A tyrosine sits near the middle of today's binding site, on a helix with both oily and charged neighbours. It belongs to our target, the topoisomerase DNA binding C4 zinc finger from Pilibacter termitis.

Here is the target: MTLLESLRYYADYLFHSQEYEKTGDIGEQHLYRELIALFGKKNIFRNLYLEKENGKTTEIDLLAIHSTGIYVFESKNYSGLIIGSTEERQWRQILGKKVYTFYNPILQNNMHIRALQGYLLEKYPNINYYSYIVFSIRCDLTEIETAQERTFVLKREFLKQNLTNILQSQEPILSEKEISTLSLFFKSKERPDETVRVQHNKNIQEALNRCPNCNGRLVVRYNKKTNQTFHGCENFPKCRYTKS

And here is the starting minibinder, 93 residues long: DESEVLDAAIELLLLHIADIARKVKDEKERQALRDAFRKSSRKLEEAKKTGDEAEMRKIIRELIKVLKPYHDKGLIDDMFYEFLNNVEEQLNQ

That tyrosine, Tyr119, met the binder's Asp19 and Arg22. Binder helix 1 stretched from there to the target's Leu3, with helices 2 and 4 alongside. Every structure and outcome here was predicted, not measured.

A script made each trial's edits on the best design so far, which I'll call the template. Edited residues are always the binder's, and the partners they touch are the target's.

## Trial 1

We began with R22Y and M79A. Arg22 lay against Glu51, Glu53, Gly118 and Tyr119, hydrogen-bonding to Glu51's backbone; Met79 touched Tyr9 and Tyr13. With these edits in place, the binder was predicted to underperform the template badly. No reliable pose emerged, so contacts couldn't say why.

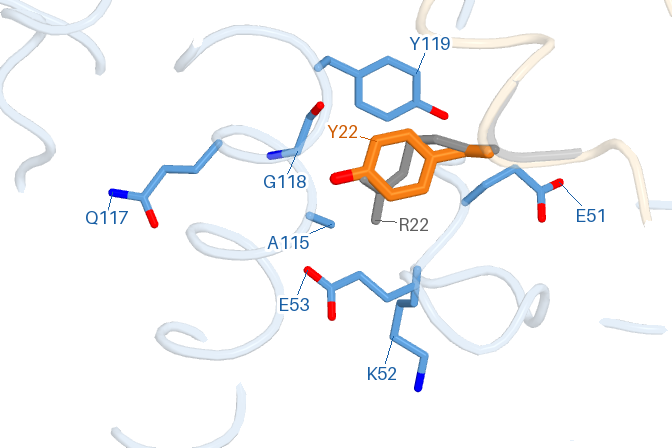
R22Y laid onto the earlier pose near Glu51 and Tyr119, with the old side chain gray, the new one orange and target residues blue. The close-ups each come from a single predicted structure, whose polar contacts are dashed; the text counts only contacts that most of the models share.

## Trial 2

Next came V5A and A8I. Val5 rested on Leu3 and Leu4, while Ala8 grazed Thr181. In the model, the pair left the binder better at binding, and it became the template. Ala5 kept both leucines, and Ile8 reached Leu7 and Lys177, probably filling space that alanine had left empty.

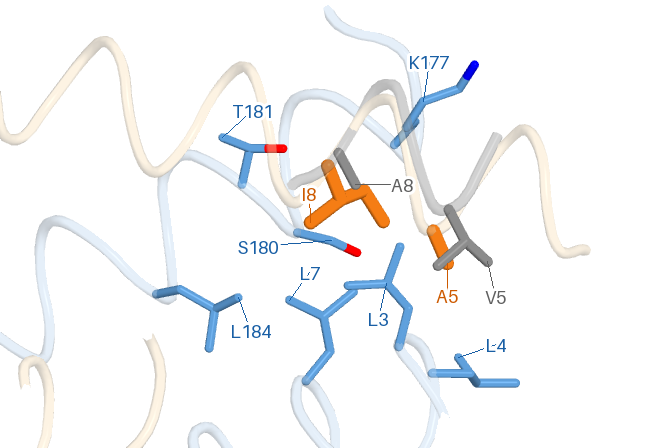
V5A and A8I beside target Leu3, Leu4, Leu7 and Lys177.

## Trial 3

Now consider L15I and M79K, where Leu15 touched Phe185 and Met79 touched Tyr13. This variant's predicted engagement faded sharply, with no trustworthy placement. Branching near the helix backbone or the added charge might have been responsible.

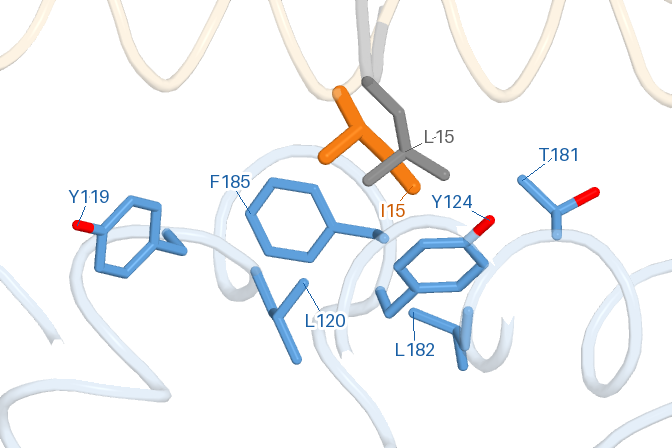
L15I among target Tyr119, Tyr124 and Phe185.

## Trial 4

A9I, E11D and R22F came together. Ala9 touched Leu3 and Leu7, Glu11 paired with Lys123, and Arg22 hydrogen-bonded to the backbones of Glu51 and Gly118. The computed verdict was an improvement, and all three were kept. Ile9 and Asp11 retained their partners, while Phe22 spread across Glu51, Lys52, Glu53, Gly118 and Tyr119. Even charged residues offer carbon surface to a ring, which may have repaid the lost bonds.

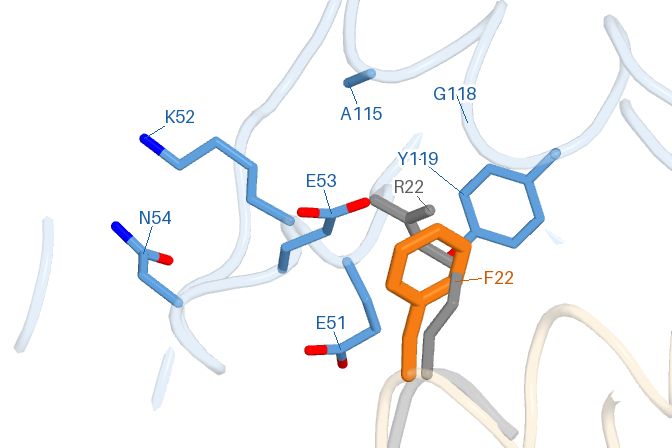
R22F beside target Glu51, Lys52, Glu53 and Tyr119.

## Trial 5

Then came F22L, R38M and F83T. Phe22 covered the patch I just described, Arg38 paired with Glu122, and Phe83 lay on Ser6, Leu7 and Tyr10. The binder bearing these edits was predicted to engage far less tightly than the template. Its position was uncertain; perhaps losing two rings and a salt bridge removed too much support.

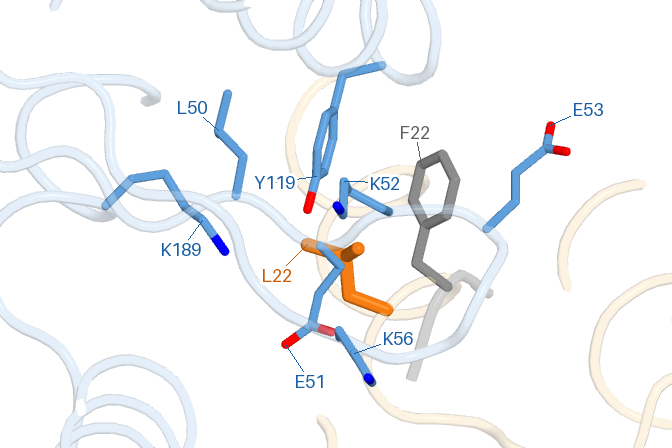
F22L laid onto the earlier pose near target Glu51, Lys52 and Tyr119.

## Trial 6

Take L14I and A18I. Leu14 touched Lys123, and Ala18 only brushed Tyr119. As for the consequences, predicted binding improved, giving a new template. Ile14 still met Lys123, and Ile18 now rested against Tyr119, plausibly shielding more of its ring from water.

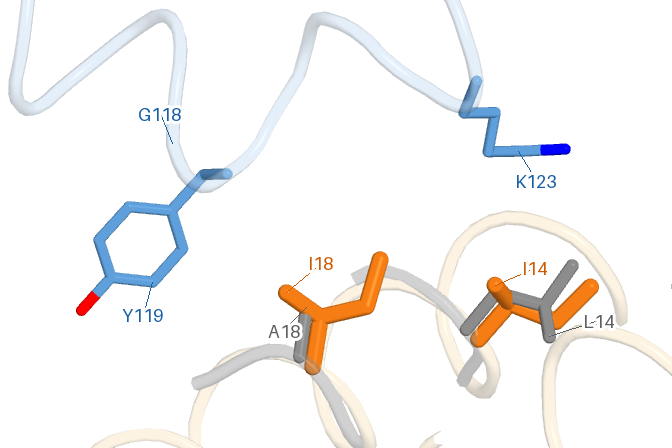
A18I and L14I with target Gly118, Tyr119 and Lys123.

## Trial 7

Here the edits were A5I, D19M and F37L. Ala5 touched Leu3 and Leu4, Asp19 hydrogen-bonded to Tyr119 and paired with Lys189, and Phe37 met Glu122. With these in place, the modelled binder fell far short of the template. No dependable pose remained. Methionine cannot reproduce aspartate's polar links, so I suspect D19M, though it wasn't tested alone.

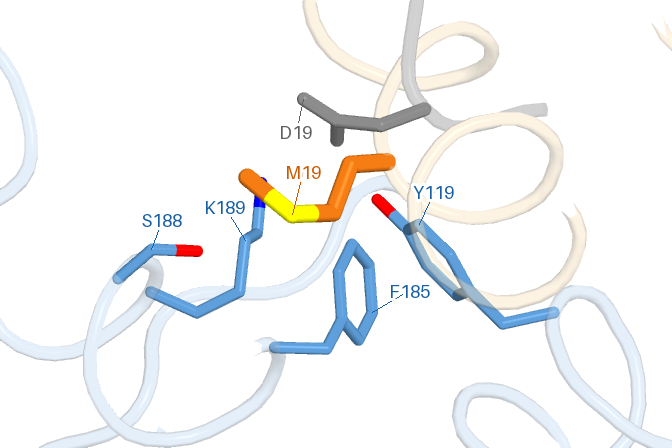
D19M laid onto the earlier pose near target Tyr119, Phe185 and Lys189.

## Trial 8

On helix 4 we had E82F, F83Y and N86H. Glu82 skimmed Tyr9, Phe83 covered Ser6, Leu7 and Tyr10, and Asn86 met Met1. In the model, these edits left the binder worse at binding. Tyr83 and His86 kept their partners, but Phe82 found no lasting one. Binder contacts with target Thr2 and Leu3 thinned, suggesting a small shift in seating.

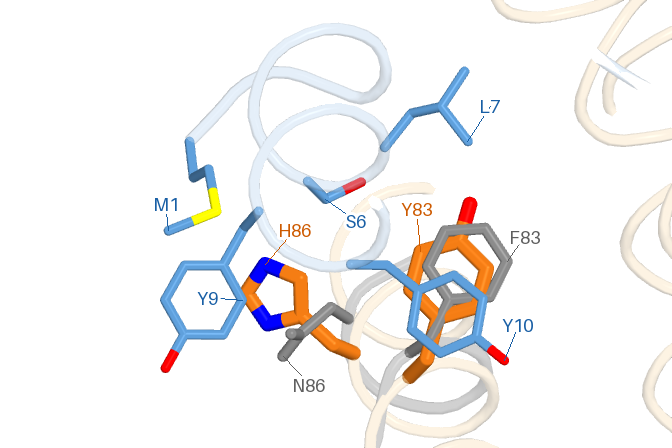
F83Y and N86H near target Met1, Ser6, Leu7 and Tyr10.

## Trial 9

What about I8T, H16S and K23D? The old residues touched Leu7, Phe185 and Glu51, respectively. The variant's expected engagement dropped steeply. Thr8 still reached Leu7, but binder positions 12, 16 and 19 all lost Phe185, and Asp23 put negative charge beside Glu51. Both the uncovered ring and the repulsion probably hurt.

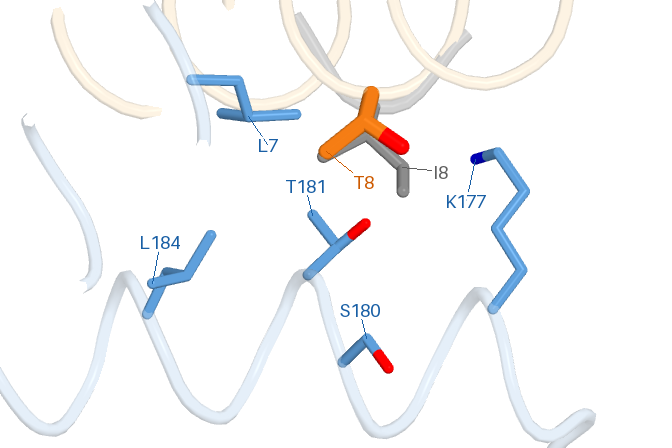
I8T near target Leu7, Lys177 and Thr181.

## Trial 10

I8V and F80M changed residues touching Leu7 and Tyr10, respectively. The computed verdict was essentially no change, so the template stayed. Val8 met Leu7 and Lys177, and Met80 held Tyr10. These nonpolar substitutes apparently did much the same job.

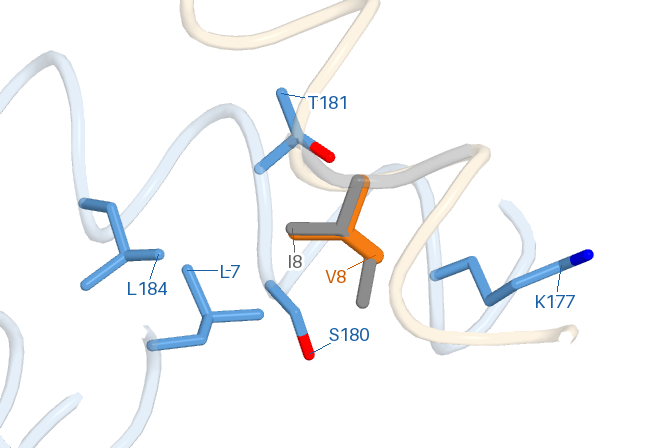
I8V near target Leu7 and Lys177.

## Trial 11

Next were A5L, I8W and F37R. Ala5 sat on Leu3 and Leu4, Ile8 on Leu7, and Phe37 on Glu122. This binder was predicted to engage less tightly than the template. Trp8 reached widely and hydrogen-bonded to Thr181, and Arg37 paired with Glu122. Yet binder Glu2 lost its bond to Thr2, and binder Leu6 left Leu3. Added bulk may have displaced the start of helix 1.

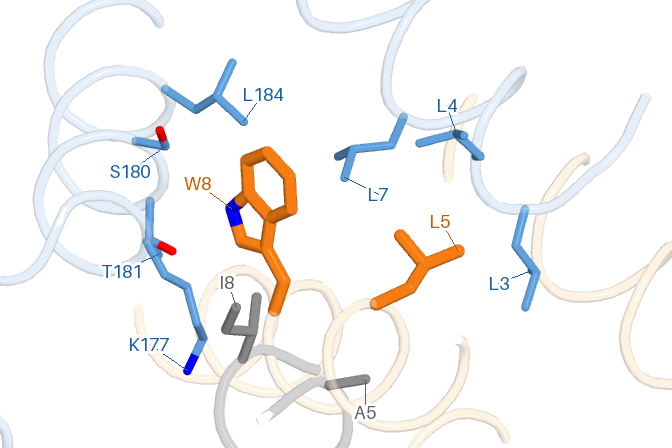
I8W and A5L among target Leu3, Leu4, Leu7 and Thr181.

## Trial 12

Now take D1S, E4D and E45T. Asp1 hardly reached Leu4, Glu4 leaned on Lys177, and Glu45 by then had no stable partner. The consequence was improved predicted binding, and these edits were carried forward. Asp4 formed a salt bridge with Lys177, perhaps because its shorter chain placed the charge better. Ser1 and Thr45 gained no contacts.

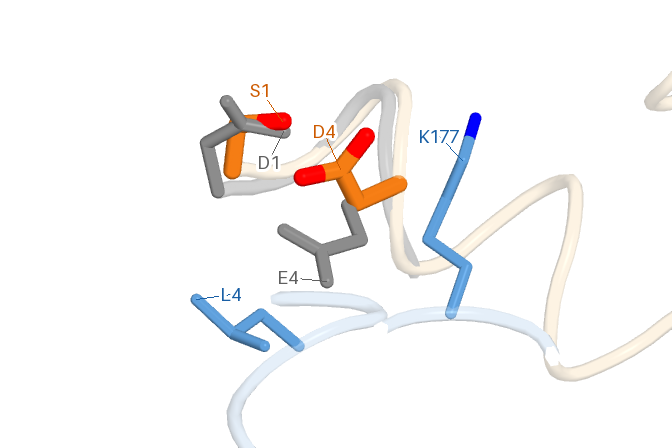
E4D and D1S near target Leu4 and Lys177, with the old binder laid onto the new pose.

## Trial 13

D11E, I18V and F22A followed. Asp11 paired with Lys123, Ile18 touched Tyr119, and Phe22 spanned Glu51 through Glu53, Gly118 and Tyr119. With these in place, the binder was predicted to trail the template by a wide margin. Glu11 and Val18 held those partners, but Ala22 reached only Glu51, making the missing ring the likeliest cause.

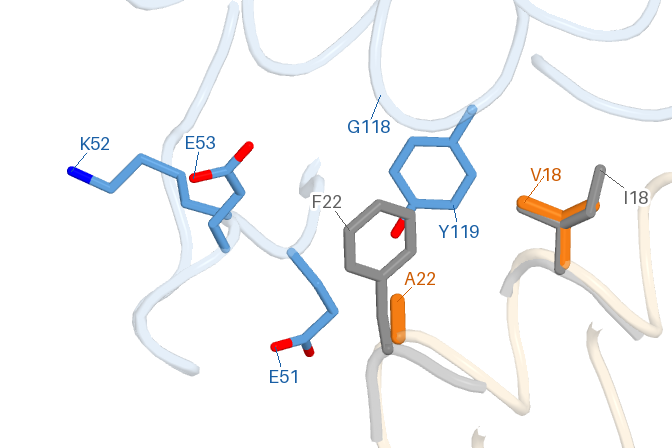
F22A and I18V beside target Glu51, Gly118 and Tyr119.

## Trial 14

Consider A5W and I14W. Ala5 touched Leu3 and Leu4, while Ile14 now only grazed Lys123. In the model, the tryptophans left the binder worse at binding. Trp14 met Lys123, Trp5 traded Leu3 for Leu7, and binder Glu2 lost its hydrogen bonds to Thr2 and the backbones of Leu3 and Leu4. Position 5 probably had little room to spare.

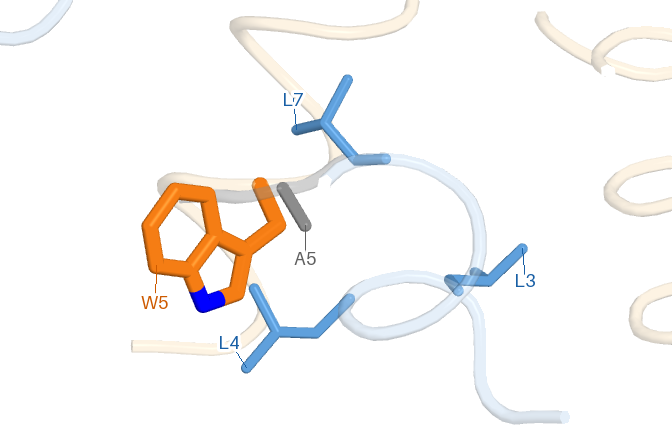
A5W with target Leu3, Leu4 and Leu7.

## Trial 15

Then we had D7E, I9E and D19P. Asp7 paired with Lys177, Ile9 lay on Leu3 and Leu7, and Asp19 met Tyr119, Phe185 and Lys189. The variant's predicted engagement weakened greatly, leaving no convincing pose. A charge facing leucines and a proline inside a helix were both plausible causes.

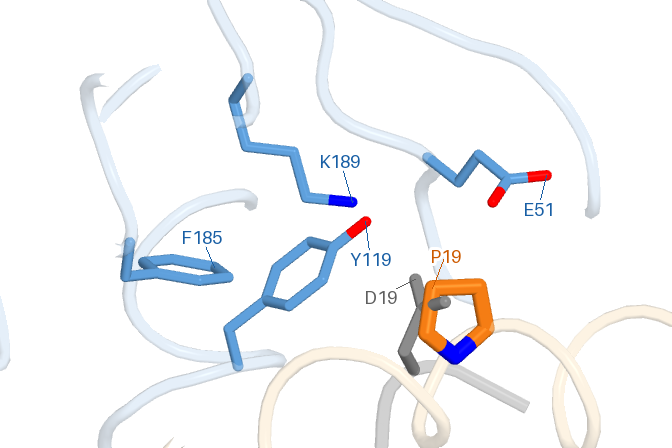
D19P near target Tyr119, Phe185 and Lys189.

## Trial 16

R30K and R34L changed two helix 2 arginines, neither in steady contact with the target. The computed verdict was a regression from the template. Neither replacement found a lasting partner. Binder Phe22 lost Lys52 while other contacts appeared, so the interface offered no clear explanation.

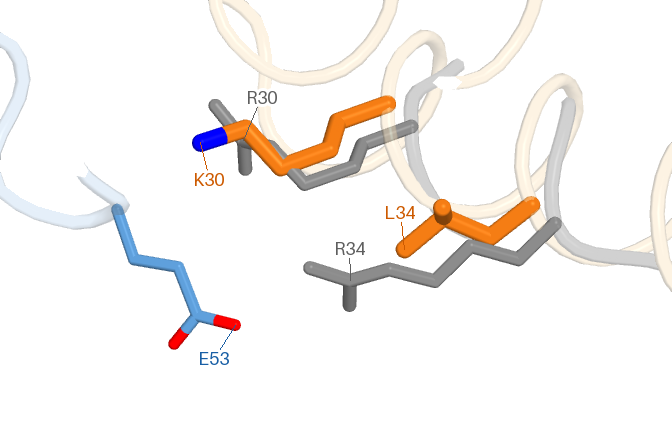
R30K and R34L with target Glu53.

## Trial 17

Here were F22K and F80T. Phe22 covered its patch around Glu51 and Tyr119, and Phe80 touched Tyr10. The binder bearing them was expected to engage less tightly than the template. Lys22 hydrogen-bonded to Gly118's backbone, and Thr80 to Tyr10, but Lys22 missed Lys52 and Glu53. The new bonds apparently didn't make up for the rings.

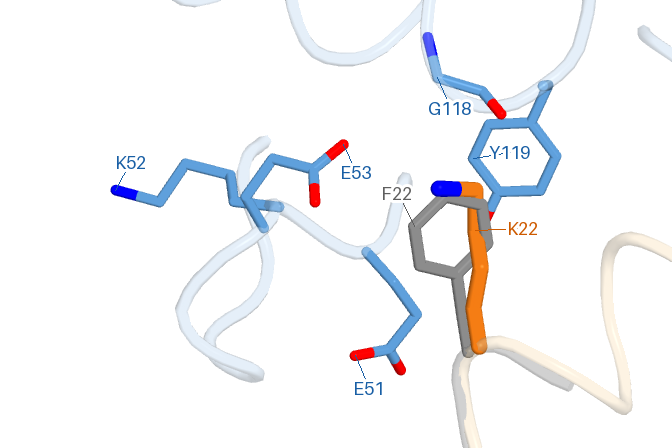
F22K beside target Glu51, Gly118 and Tyr119.

## Trial 18

Take D4Y and L15F. Asp4 paired with Lys177, and Leu15 touched Tyr124 and Phe185. As for the consequences, predicted binding worsened greatly. Phe15 added Leu120, Thr181 and Leu182, but Tyr4 couldn't keep the salt bridge, and binder Glu2 lost its hydrogen bonds. The ring at 15 may have levered the helix out of position.

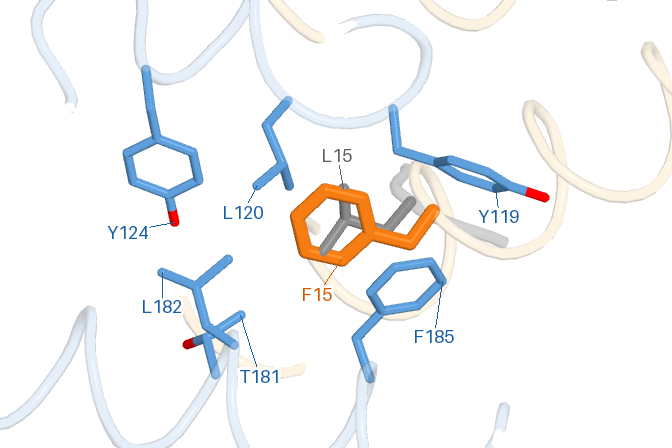
L15F among target Leu120, Tyr124, Leu182 and Phe185.

## What this target wants

The best design came from trial 12 and was predicted to bind far better than the start. It carried D1S, E4D, V5A, A8I, A9I, E11D, L14I, A18I, R22F and E45T.

Here is its sequence: SESDALDIIIDLLILHIIDIAFKVKDEKERQALRDAFRKSSRKLTEAKKTGDEAEMRKIIRELIKVLKPYHDKGLIDDMFYEFLNNVEEQLNQ

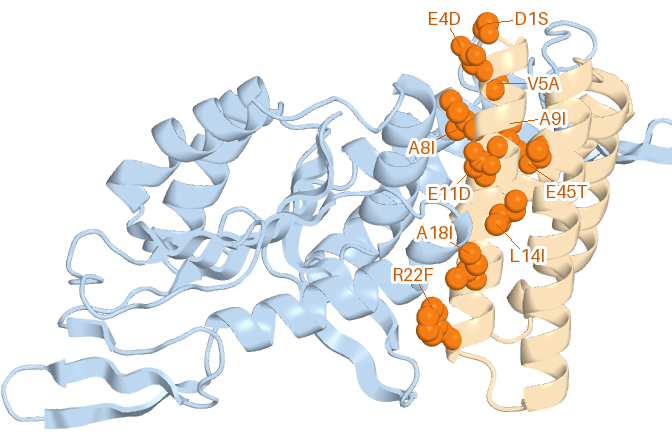
The final complex, with the target pale blue, the binder pale orange and side chains changed from the start as orange spheres.

So what should you take home? Edits always came in groups, so each position's preference is an inference. The predictions favored a closely fitted nonpolar face on binder helix 1: small Ala5 and mid-sized Ile8 and Ile9 against the target's N-terminal leucines, with valine tolerated at 8. Further along, binder Leu12, Leu15 and His16 covered Phe185, Ile18 met Tyr119, and Phe22 bridged that tyrosine and the target's Glu51 segment. On helix 4, they favored retaining nonpolar Met79, Phe80 and Phe83 against target Tyr13 and Tyr10, with methionine tolerated at 80.

Around that face, they favored matched polar partners: binder Glu2 at the target's N-terminus, Asp4 and Asp7 at Lys177, Asp11 at Lys123, Asp19 at Tyr119 and Lys189, and Arg38 at Glu122.

They disfavored variants that gave up Phe22 or Asp19, put acid at binder positions 9 or 23, or placed large rings at 5, 8 or 15. Those rings reached new partners, but each came with lost hydrogen bonding at binder Glu2, so judge an edit by the whole interface.